Scientist: The target is the DUF4258 domain-containing protein from Neisseria polysaccharea, possibly just one domain of it: MYHNDTLQGGEMTKQEIIRQIRQAAASGKILYTQHAIERMQQREISRLMVVQCLLAGTSTRPAFHNTAHQTYECRISHYAAGTNYDVVAAISPQRPDAIIVTVINTDDRD

The starting binder is a nanobody, numbered sequentially along its chain: QVQLVESGGGLVQPGGSLRLSCAASGFTISRYSVAWFRQAPGKEREGVSWLSNGSGSTTYVDSVKDRFTISRHNANNTVYLQMNMLKPEDTAIYYCAAARDDYIEEFMSFMDYWGQGTQVTVSS

Co-folded model of the target and the binder:
Amino acid sequence: MYHNDTLQGGEMTKQEIIRQIRQAAASGKILYTQHAIERMQQREISRLMVVQCLLAGTSTRPAFHNTAHQTYECRISHYAAGTNYDVVAAISPQRPDAIIVTVINTDDRD
Amino acid sequence: QVQLVESGGGLVQPGGSLRLSCAASGFTISRYSVAWFRQAPGKEREGVSWLSNGSGSTTYVDSVKDRFTISRHNANNTVYLQMNMLKPEDTAIYYCAAARDDYIEEFMSFMDYWGQGTQVTVSS
Repeated sequence: MYHNDTLQGGEMTKQEIIRQIRQAAASGKILYTQHAIERMQQREISRLMVVQCLLAGTSTRPAFHNTAHQTYECRISHYAAGTNYDVVAAISPQRPDAIIVTVINTDDRD
Repeated sequence: QVQLVESGGGLVQPGGSLRLSCAASGFTISRYSVAWFRQAPGKEREGVSWLSNGSGSTTYVDSVKDRFTISRHNANNTVYLQMNMLKPEDTAIYYCAAARDDYIEEFMSFMDYWGQGTQVTVSS
């Protein structure tokens, strides 16, 4: 099991990444990829659920610096509306918005 | 007791070959998209190759195209990375990772499971 308090090869720490994600959610600066919109519809995960996850969710997985997209990405977990789910979000230090890359239903995983 | 275990790394001369294995236990690898990532000393972890669940489509980062081949062998619940014409620049810890849902390439946070890594060193 990896220790989640250390960022994998990036300049921002995981704590800094999560703080910026929460700031974006609190100020309503959230953008959704087409992939994320499709998965939200398929999995019945609403925009409100995404916001709740970004504001109050927990992250036990490593965060990553994504050099191909020049972003930092984090996977955050939450429980709401009878569903366990994760949100994958990306940020850049120079931008105020968080980009939702996907959502994942984690109920009844193998 | 879900686990991915990489093996097959080692020391090899430039121009040599290695075959990495990623053995899955506690889940059925054919239900998952699988990727290989690598991390060289002092560098960011980067994607190397991806094998899509279902279709079996394969994708490679440009620097390894025509030298590396990803394949899946469902009978033994294992994915392989055949690495030919190895260069010193390929020196890294290689990780396999699996995602149950389809993923967008290069995004590591889609992966549900990660192996612990196997060292590949290419040195003369």

Colleague: Every structure here is computed rather than measured, as is every verdict on whether binding rises, falls or holds.

Scientist: The first round changes phenylalanine 107 to leucine in the binder's CDR3 loop. The ring packs against the target's His69, Glu73 and Val101. Is the binder predicted to bind better?

Colleague: No, it is predicted to bind worse. Leucine keeps the Glu73 and Val101 contacts but misses His69, and the binder's framework Glu44 loses a hydrogen bond to the target's His65. The smaller side chain probably cannot span this patch.

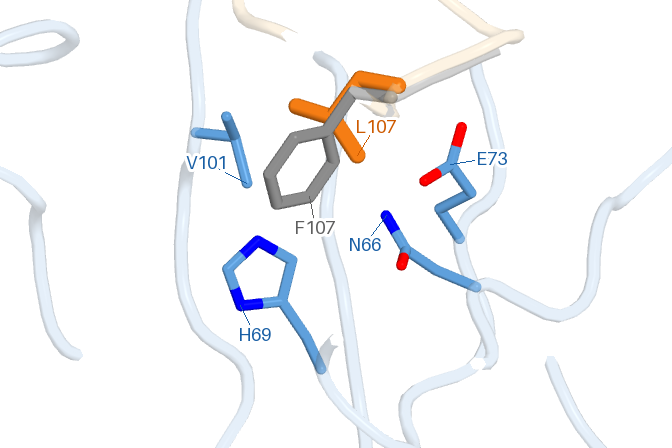
Phenylalanine 107 to leucine near the target's His69, Glu73 and Val101, with old side chains gray, new ones orange and target residues blue. In every panel, a dashed line is a polar contact in that particular model; the text follows the consensus of the predictions, so the two can differ.

Scientist: Next come phenylalanine 107 to isoleucine, methionine 108 to leucine and aspartate 112 to glutamate, all in CDR3. Met108 packs on the target's Phe64 and bonds through its backbone to Glu73. Asp112 has a backbone hydrogen bond to the target's Arg61 and salt bridges to Arg75 and Arg109. Is computed binding worse or better?

Colleague: Far worse, by prediction, with no reliable placement on the target. Losing the ring may contribute, but the three effects cannot be separated.

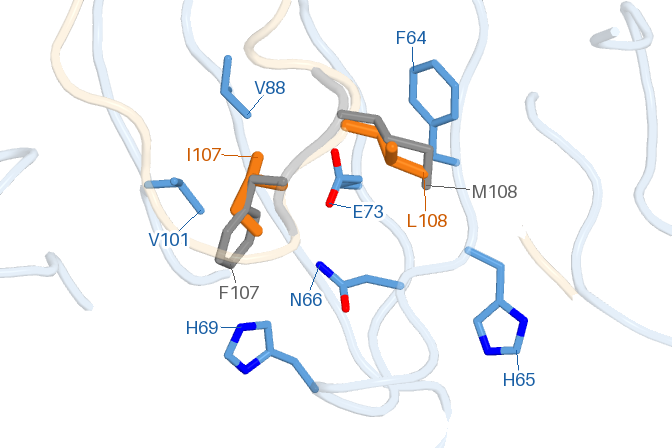
Phenylalanine 107 to isoleucine and methionine 108 to leucine, with the target's Phe64, His69 and Glu73.

Scientist: Earlier in CDR3, take arginine 100 to asparagine, aspartate 101 to leucine and aspartate 102 to tryptophan. Arg100 pairs with the target's Asp110, Asp101 pairs with its Arg109, and Asp102 grazes its His35 and Arg39. What happens to predicted binding?

Colleague: It probably deteriorates sharply, and no convincing complex emerges. Removing both salt-bridging charges while adding bulk may suit this charged surface poorly.

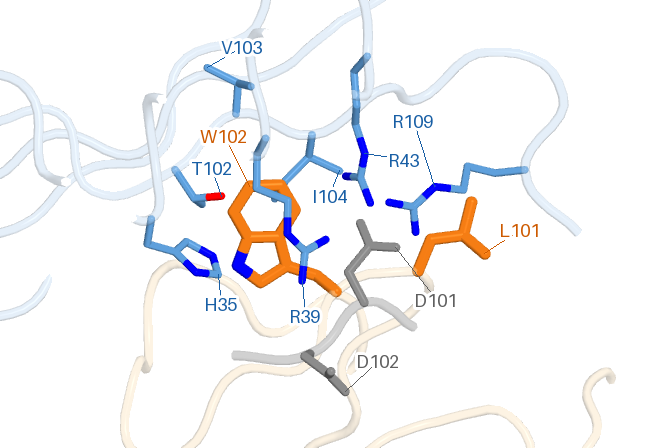
Aspartate 101 to leucine and aspartate 102 to tryptophan, laid onto the earlier pose near the target's His35, Arg39 and Arg109.

Scientist: Is it expected to bind better with isoleucine 104 to threonine, phenylalanine 107 to glutamine and aspartate 112 to asparagine? Ile104, also in CDR3, rests on the target's helical His35, while the other two hold the Val101 patch and the arginines.

Colleague: No, the prediction is much worse, with the binder's position uncertain. Two hydrophobic side chains turn polar and a paired charge disappears, any of which could matter.

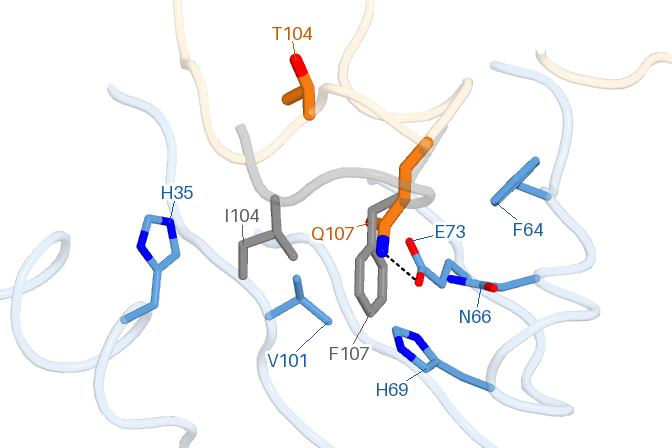
Isoleucine 104 to threonine and phenylalanine 107 to glutamine, with the target's His35, His69 and Val101.

Scientist: Now arginine 100 to lysine, phenylalanine 110 to alanine and methionine 111 to tyrosine. Arg100 has its salt bridge. In CDR3, Phe110 packs on the target's His35, Val101 and Thr102, with a backbone bond to Arg75, and Met111's backbone bonds to the target's Arg61. Worse or better?

Colleague: Better, as modelled, and this becomes the incumbent. Lys100 and Ala110 touch the target only lightly, while Tyr111's backbone bonds to both Arg61 and Arg75. The binder's Asp101 now pairs with the target's Arg39 and Arg43. Shedding the ring may let the loop settle differently, but no single substitution can take the credit.

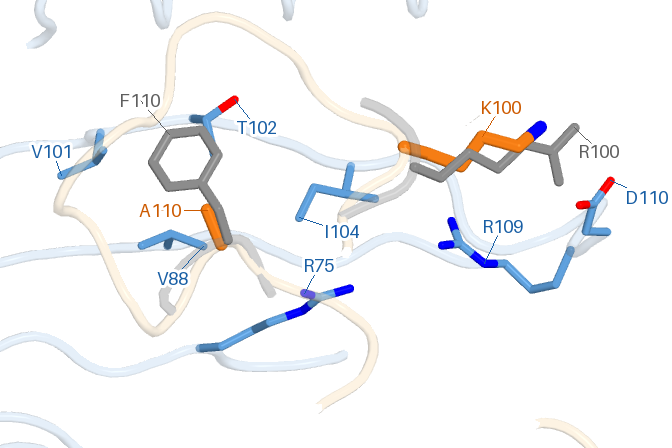
Phenylalanine 110 to alanine and arginine 100 to lysine, with the target's Arg75, Thr102 and Asp110.

Scientist: What happens to that incumbent with lysine 100 to phenylalanine, aspartate 102 to serine and alanine 110 to lysine? Lys100 brushes the target's Arg109 and Asp110, Asp102's backbone bonds to its Arg39, and Ala110 skims its Arg75, Val88, Thr102 and Ile104.

Colleague: Predicted binding falls steeply, and the model finds no dependable pose. One suspect is Lys110, which would put a positive charge beside the target's Arg75.

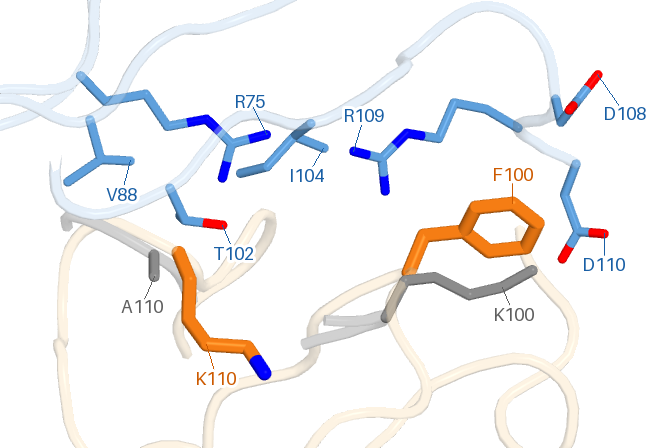
Alanine 110 to lysine and lysine 100 to phenylalanine, with the target's Arg75, Val88 and Arg109.

Scientist: Consider tyrosine 103 to serine, phenylalanine 107 to tyrosine and serine 109 to aspartate, again in CDR3. Tyr103 grazes the target's His35 and Arg39, and Phe107 keeps its patch. Ser109 packs on the target's Glu73 and Val88, hydrogen bonds to Glu73, and makes backbone bonds to Glu73 and Arg75. Is modelled binding better?

Colleague: No, it is expected to be far worse, without a trustworthy pose. Asp109 would face the like-charged Glu73, though the other substitutions may also hurt.

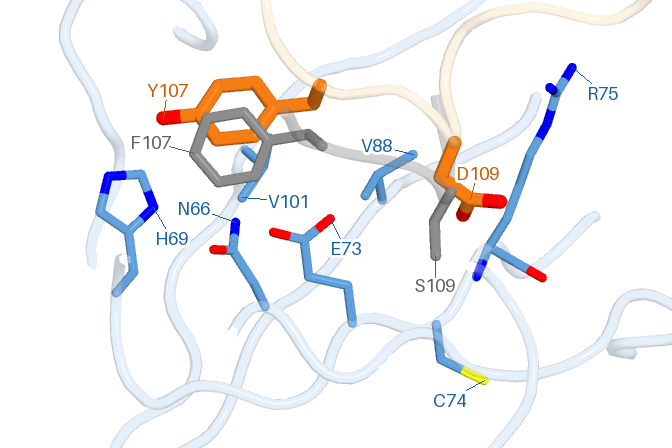
Serine 109 to aspartate and phenylalanine 107 to tyrosine, with the target's His69, Glu73 and Arg75.

Scientist: Is it worse or better with phenylalanine 107 to leucine, serine 109 to arginine and tyrosine 111 to arginine? The first two share the target's Glu73, and Tyr111's backbone holds its Arg61 and Arg75.

Colleague: Much worse in the prediction, which cannot place the binder confidently. Leu107 was already unfavorable alone, and the new arginines may crowd or repel a surface that has arginines of its own.

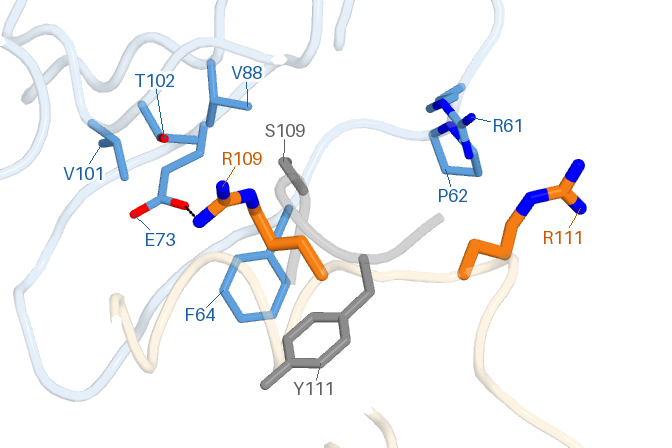
Serine 109 to arginine and tyrosine 111 to arginine, with the target's Arg61, Phe64 and Glu73.

Scientist: What about aspartate 101 to glutamine, phenylalanine 107 to tyrosine and serine 109 to alanine? Asp101 has salt bridges to the target's Arg39 and Arg43 and a hydrogen bond to its Thr102. The other two still meet at Glu73.

Colleague: Binding is expected to deteriorate. Gln101 hydrogen bonds to the target's Arg43 but forms no salt bridges, Tyr107 misses its His69, and Ala109 packs on its Phe64 and Glu73. The binder's Glu44 also nears the target's like-charged Glu11. The lost charge pairs and ring contact are plausible causes.

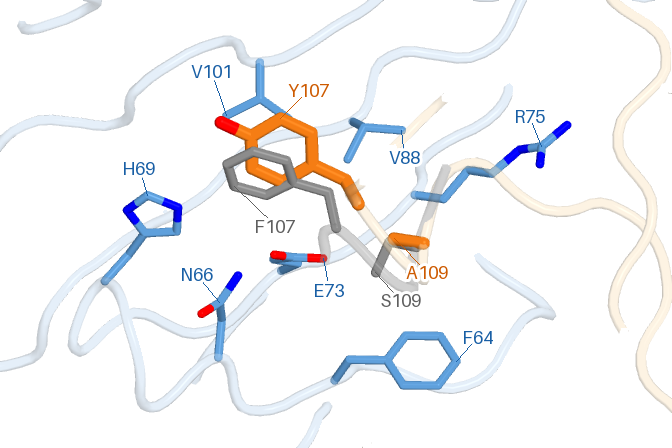
Serine 109 to alanine and phenylalanine 107 to tyrosine, with the target's Phe64, His69 and Glu73.

Scientist: Is lysine 100 to tyrosine alone expected to improve binding? The lysine only brushes the target's Arg109 and Asp110.

Colleague: No, predicted binding is about the same, so the incumbent stays. Tyrosine packs on Arg109, but a contact with this loop of the target seems to add little.

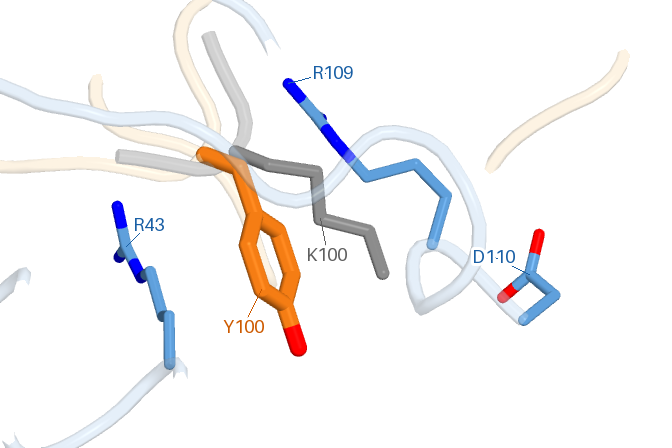
Lysine 100 to tyrosine, with the target's Arg43, Arg109 and Asp110.

Scientist: Then aspartate 101 to histidine, isoleucine 104 to alanine and phenylalanine 107 to lysine. Asp101 holds the target's two helical arginines, Ile104 now just grazes its His35, and Phe107 covers the Val101 patch. Worse or better?

Colleague: Far worse, computationally, with no settled pose. Giving up the acid and the ring together probably removes two supports at once.

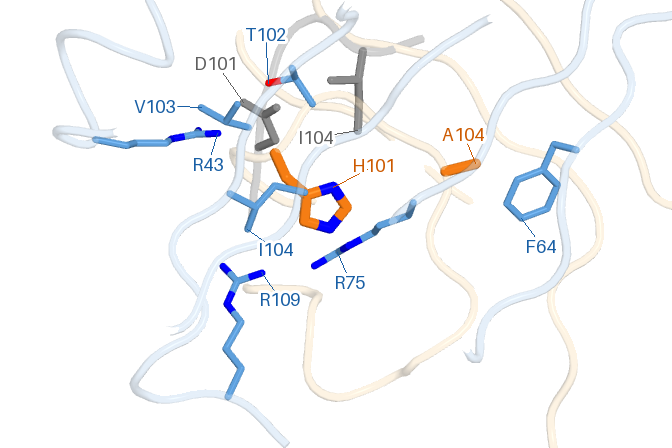
Aspartate 101 to histidine and isoleucine 104 to alanine, with the target's Arg43, Arg75 and Thr102.

Scientist: This round pairs phenylalanine 27 to alanine and arginine 31 to serine, in CDR1, with aspartate 101 to tyrosine. Phe27 lightly touches the target's Asp110, Arg31 forms a salt bridge with it, and Asp101 has its arginine partners. What happens?

Colleague: Computed binding drops a long way. Neither new CDR1 residue keeps a steady contact, and Tyr101 makes only a backbone bond to the target's Arg43. The binder's Asp102 gains hydrogen bonds to the target's His35 and Thr102, which apparently cannot offset the lost salt bridges.

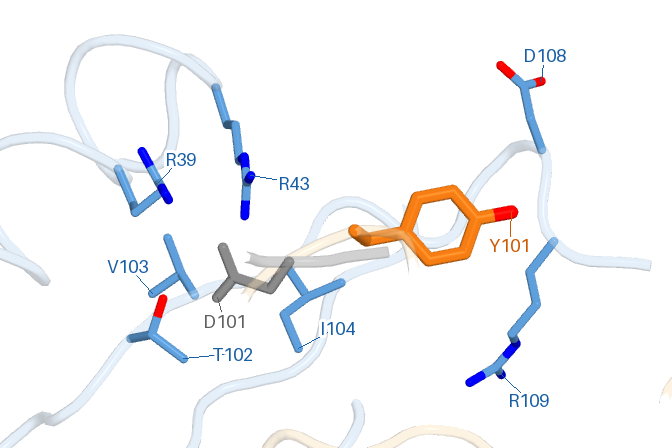
Aspartate 101 to tyrosine, with the target's Arg39, Arg43 and Thr102.

Scientist: Is it predicted to bind better with just alanine 110 to serine? The alanine skims the target's Arg75, Val88, Thr102 and Ile104.

Colleague: No, it is predicted to be far worse. Serine skims the same residues, while the binder's Asp101 loses its bond to the target's Thr102 and its Glu106 stops packing on the target's His69. A hydroxyl may be unwelcome in this partly hydrophobic spot, but the contacts hardly explain so large a drop.

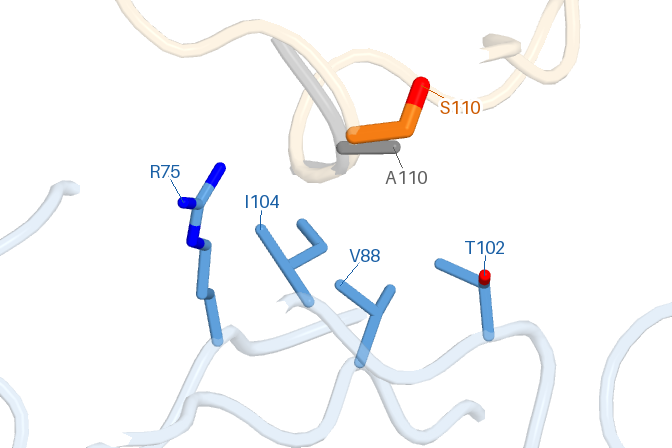
Alanine 110 to serine, with the target's Arg75, Val88, Thr102 and Ile104.

Scientist: And serine 109 to alanine by itself? The serine bonds to the target's Glu73 and Arg75 and packs on Glu73 and Val88. Worse or better?

Colleague: Better, according to the model, making this the incumbent. Alanine keeps the backbone bond to Glu73 and packs on the target's Glu73 and Cys74, although the binder's Asp112 loses its salt bridge to the target's Arg109. A methyl group may sit more comfortably against this strand than a hydroxyl. That also suggests the other substitutions were behind the drop in the earlier round containing Ala109.

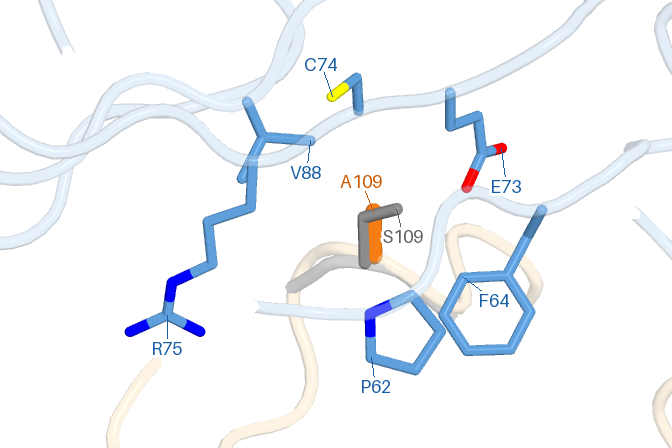
Serine 109 to alanine, with the target's Glu73, Cys74 and Val88.

Scientist: What happens with tyrosine 103 to glutamate, glutamate 106 to aspartate and methionine 108 to leucine? Tyr103 grazes the target's His35 and Arg39. Glu106 packs on and hydrogen bonds to its His69, with a backbone bond to Asn66. Met108 holds its Phe64 and Glu73.

Colleague: Predicted binding improves, and all three enter the incumbent. Glu103 barely reaches His35, Asp106 keeps only the Asn66 backbone bond, and Leu108 adds packing on Asn66 to methionine's contacts. That packing may help, as may an acid near the target's basic helix, but neither is isolated.

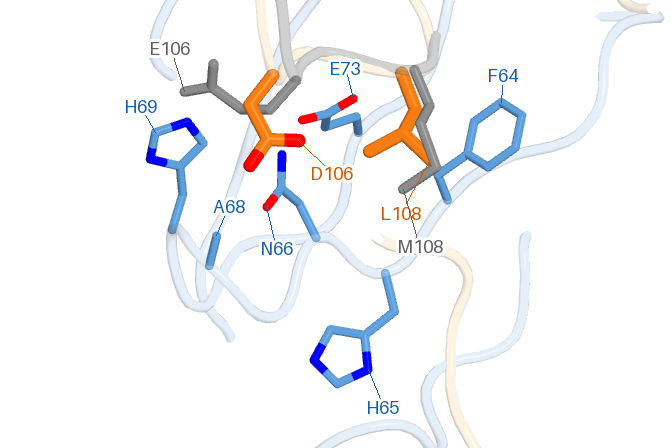
Glutamate 106 to aspartate and methionine 108 to leucine, with the target's Phe64, Asn66 and His69.

Scientist: Is it expected to bind better with glutamate 103 to lysine, leucine 108 to isoleucine and tyrosine 111 to leucine? Glu103 grazes the target's His35, Leu108 packs on its Phe64 and Asn66, and Tyr111 now only brushes its Arg61 and Arg75.

Colleague: No, the prediction is much worse. Lys103 packs on His35 and Leu111's backbone bonds to both arginines, but Ile108 misses Asn66. The binder's Phe107 also loses the target's His69, and its Glu44 loses the target's Thr67. Isoleucine's branching may disturb the loop, or the charge reversal may hurt.

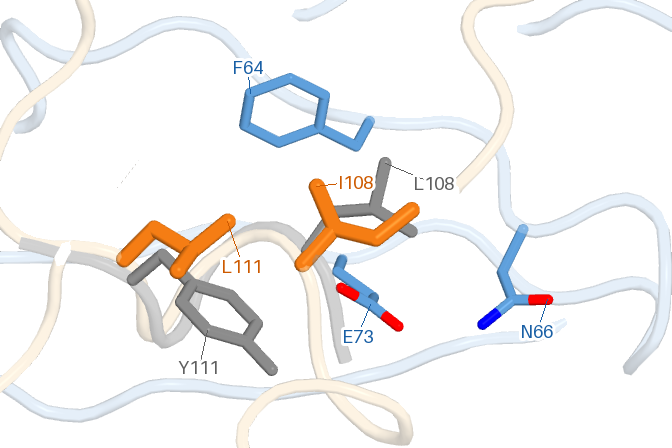
Leucine 108 to isoleucine and tyrosine 111 to leucine, with the target's Phe64, Asn66 and Glu73.

Scientist: Which design is best overall?

Colleague: The incumbent carrying Lys100, Glu103, Asp106, Leu108, Ala109, Ala110 and Tyr111. It is predicted to bind far better than the start, with a confidently modelled interface: QVQLVESGGGLVQPGGSLRLSCAASGFTISRYSVAWFRQAPGKEREGVSWLSNGSGSTTYVDSVKDRFTISRHNANNTVYLQMNMLKPEDTAIYYCAAAKDDEIEDFLAAYDYWGQGTQVTVSS

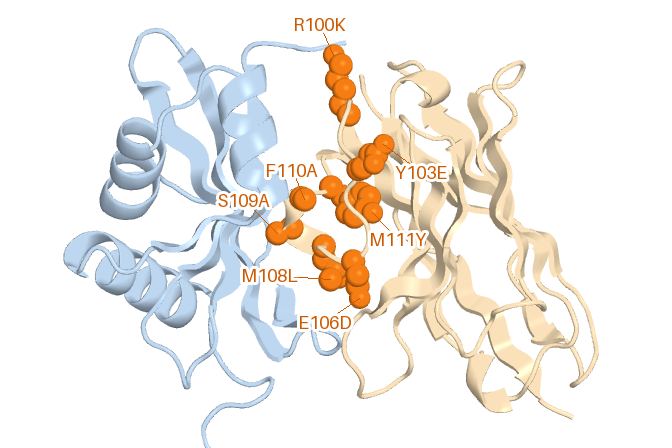
The whole final complex, with the target pale blue, the binder pale orange and side chains that differ from the start as orange spheres.

Scientist: So what does this target want from a binder?

Colleague: The predictions favor a CDR3 lying along the target's strands, with backbone bonds from binder positions 106 to Asn66, 108 and 109 to Glu73, 110 to Arg75 and 112 to Arg61. They favor phenylalanine at 107 across the target's His69, Glu73 and Val101, leucine at 108 against its Phe64 and Asn66, alanines at 109 and 110, and aspartate at 112 paired with its Arg75. Around these, the binder's Trp114 packs on the target's Phe64, Glu44 on its His65 and Thr67, and Tyr32 on its Asp110.

Position 100 seems tolerant. Asp101 looks worth keeping, though it is only ever changed alongside other residues and is not among the final model's main contacts. The clearest things to avoid are leucine at 107 and serine at 110, each unfavorable alone. Other replacements for Phe107, and charges at 109 through 111, also fare poorly in the predictions, but that evidence comes only from combined substitutions.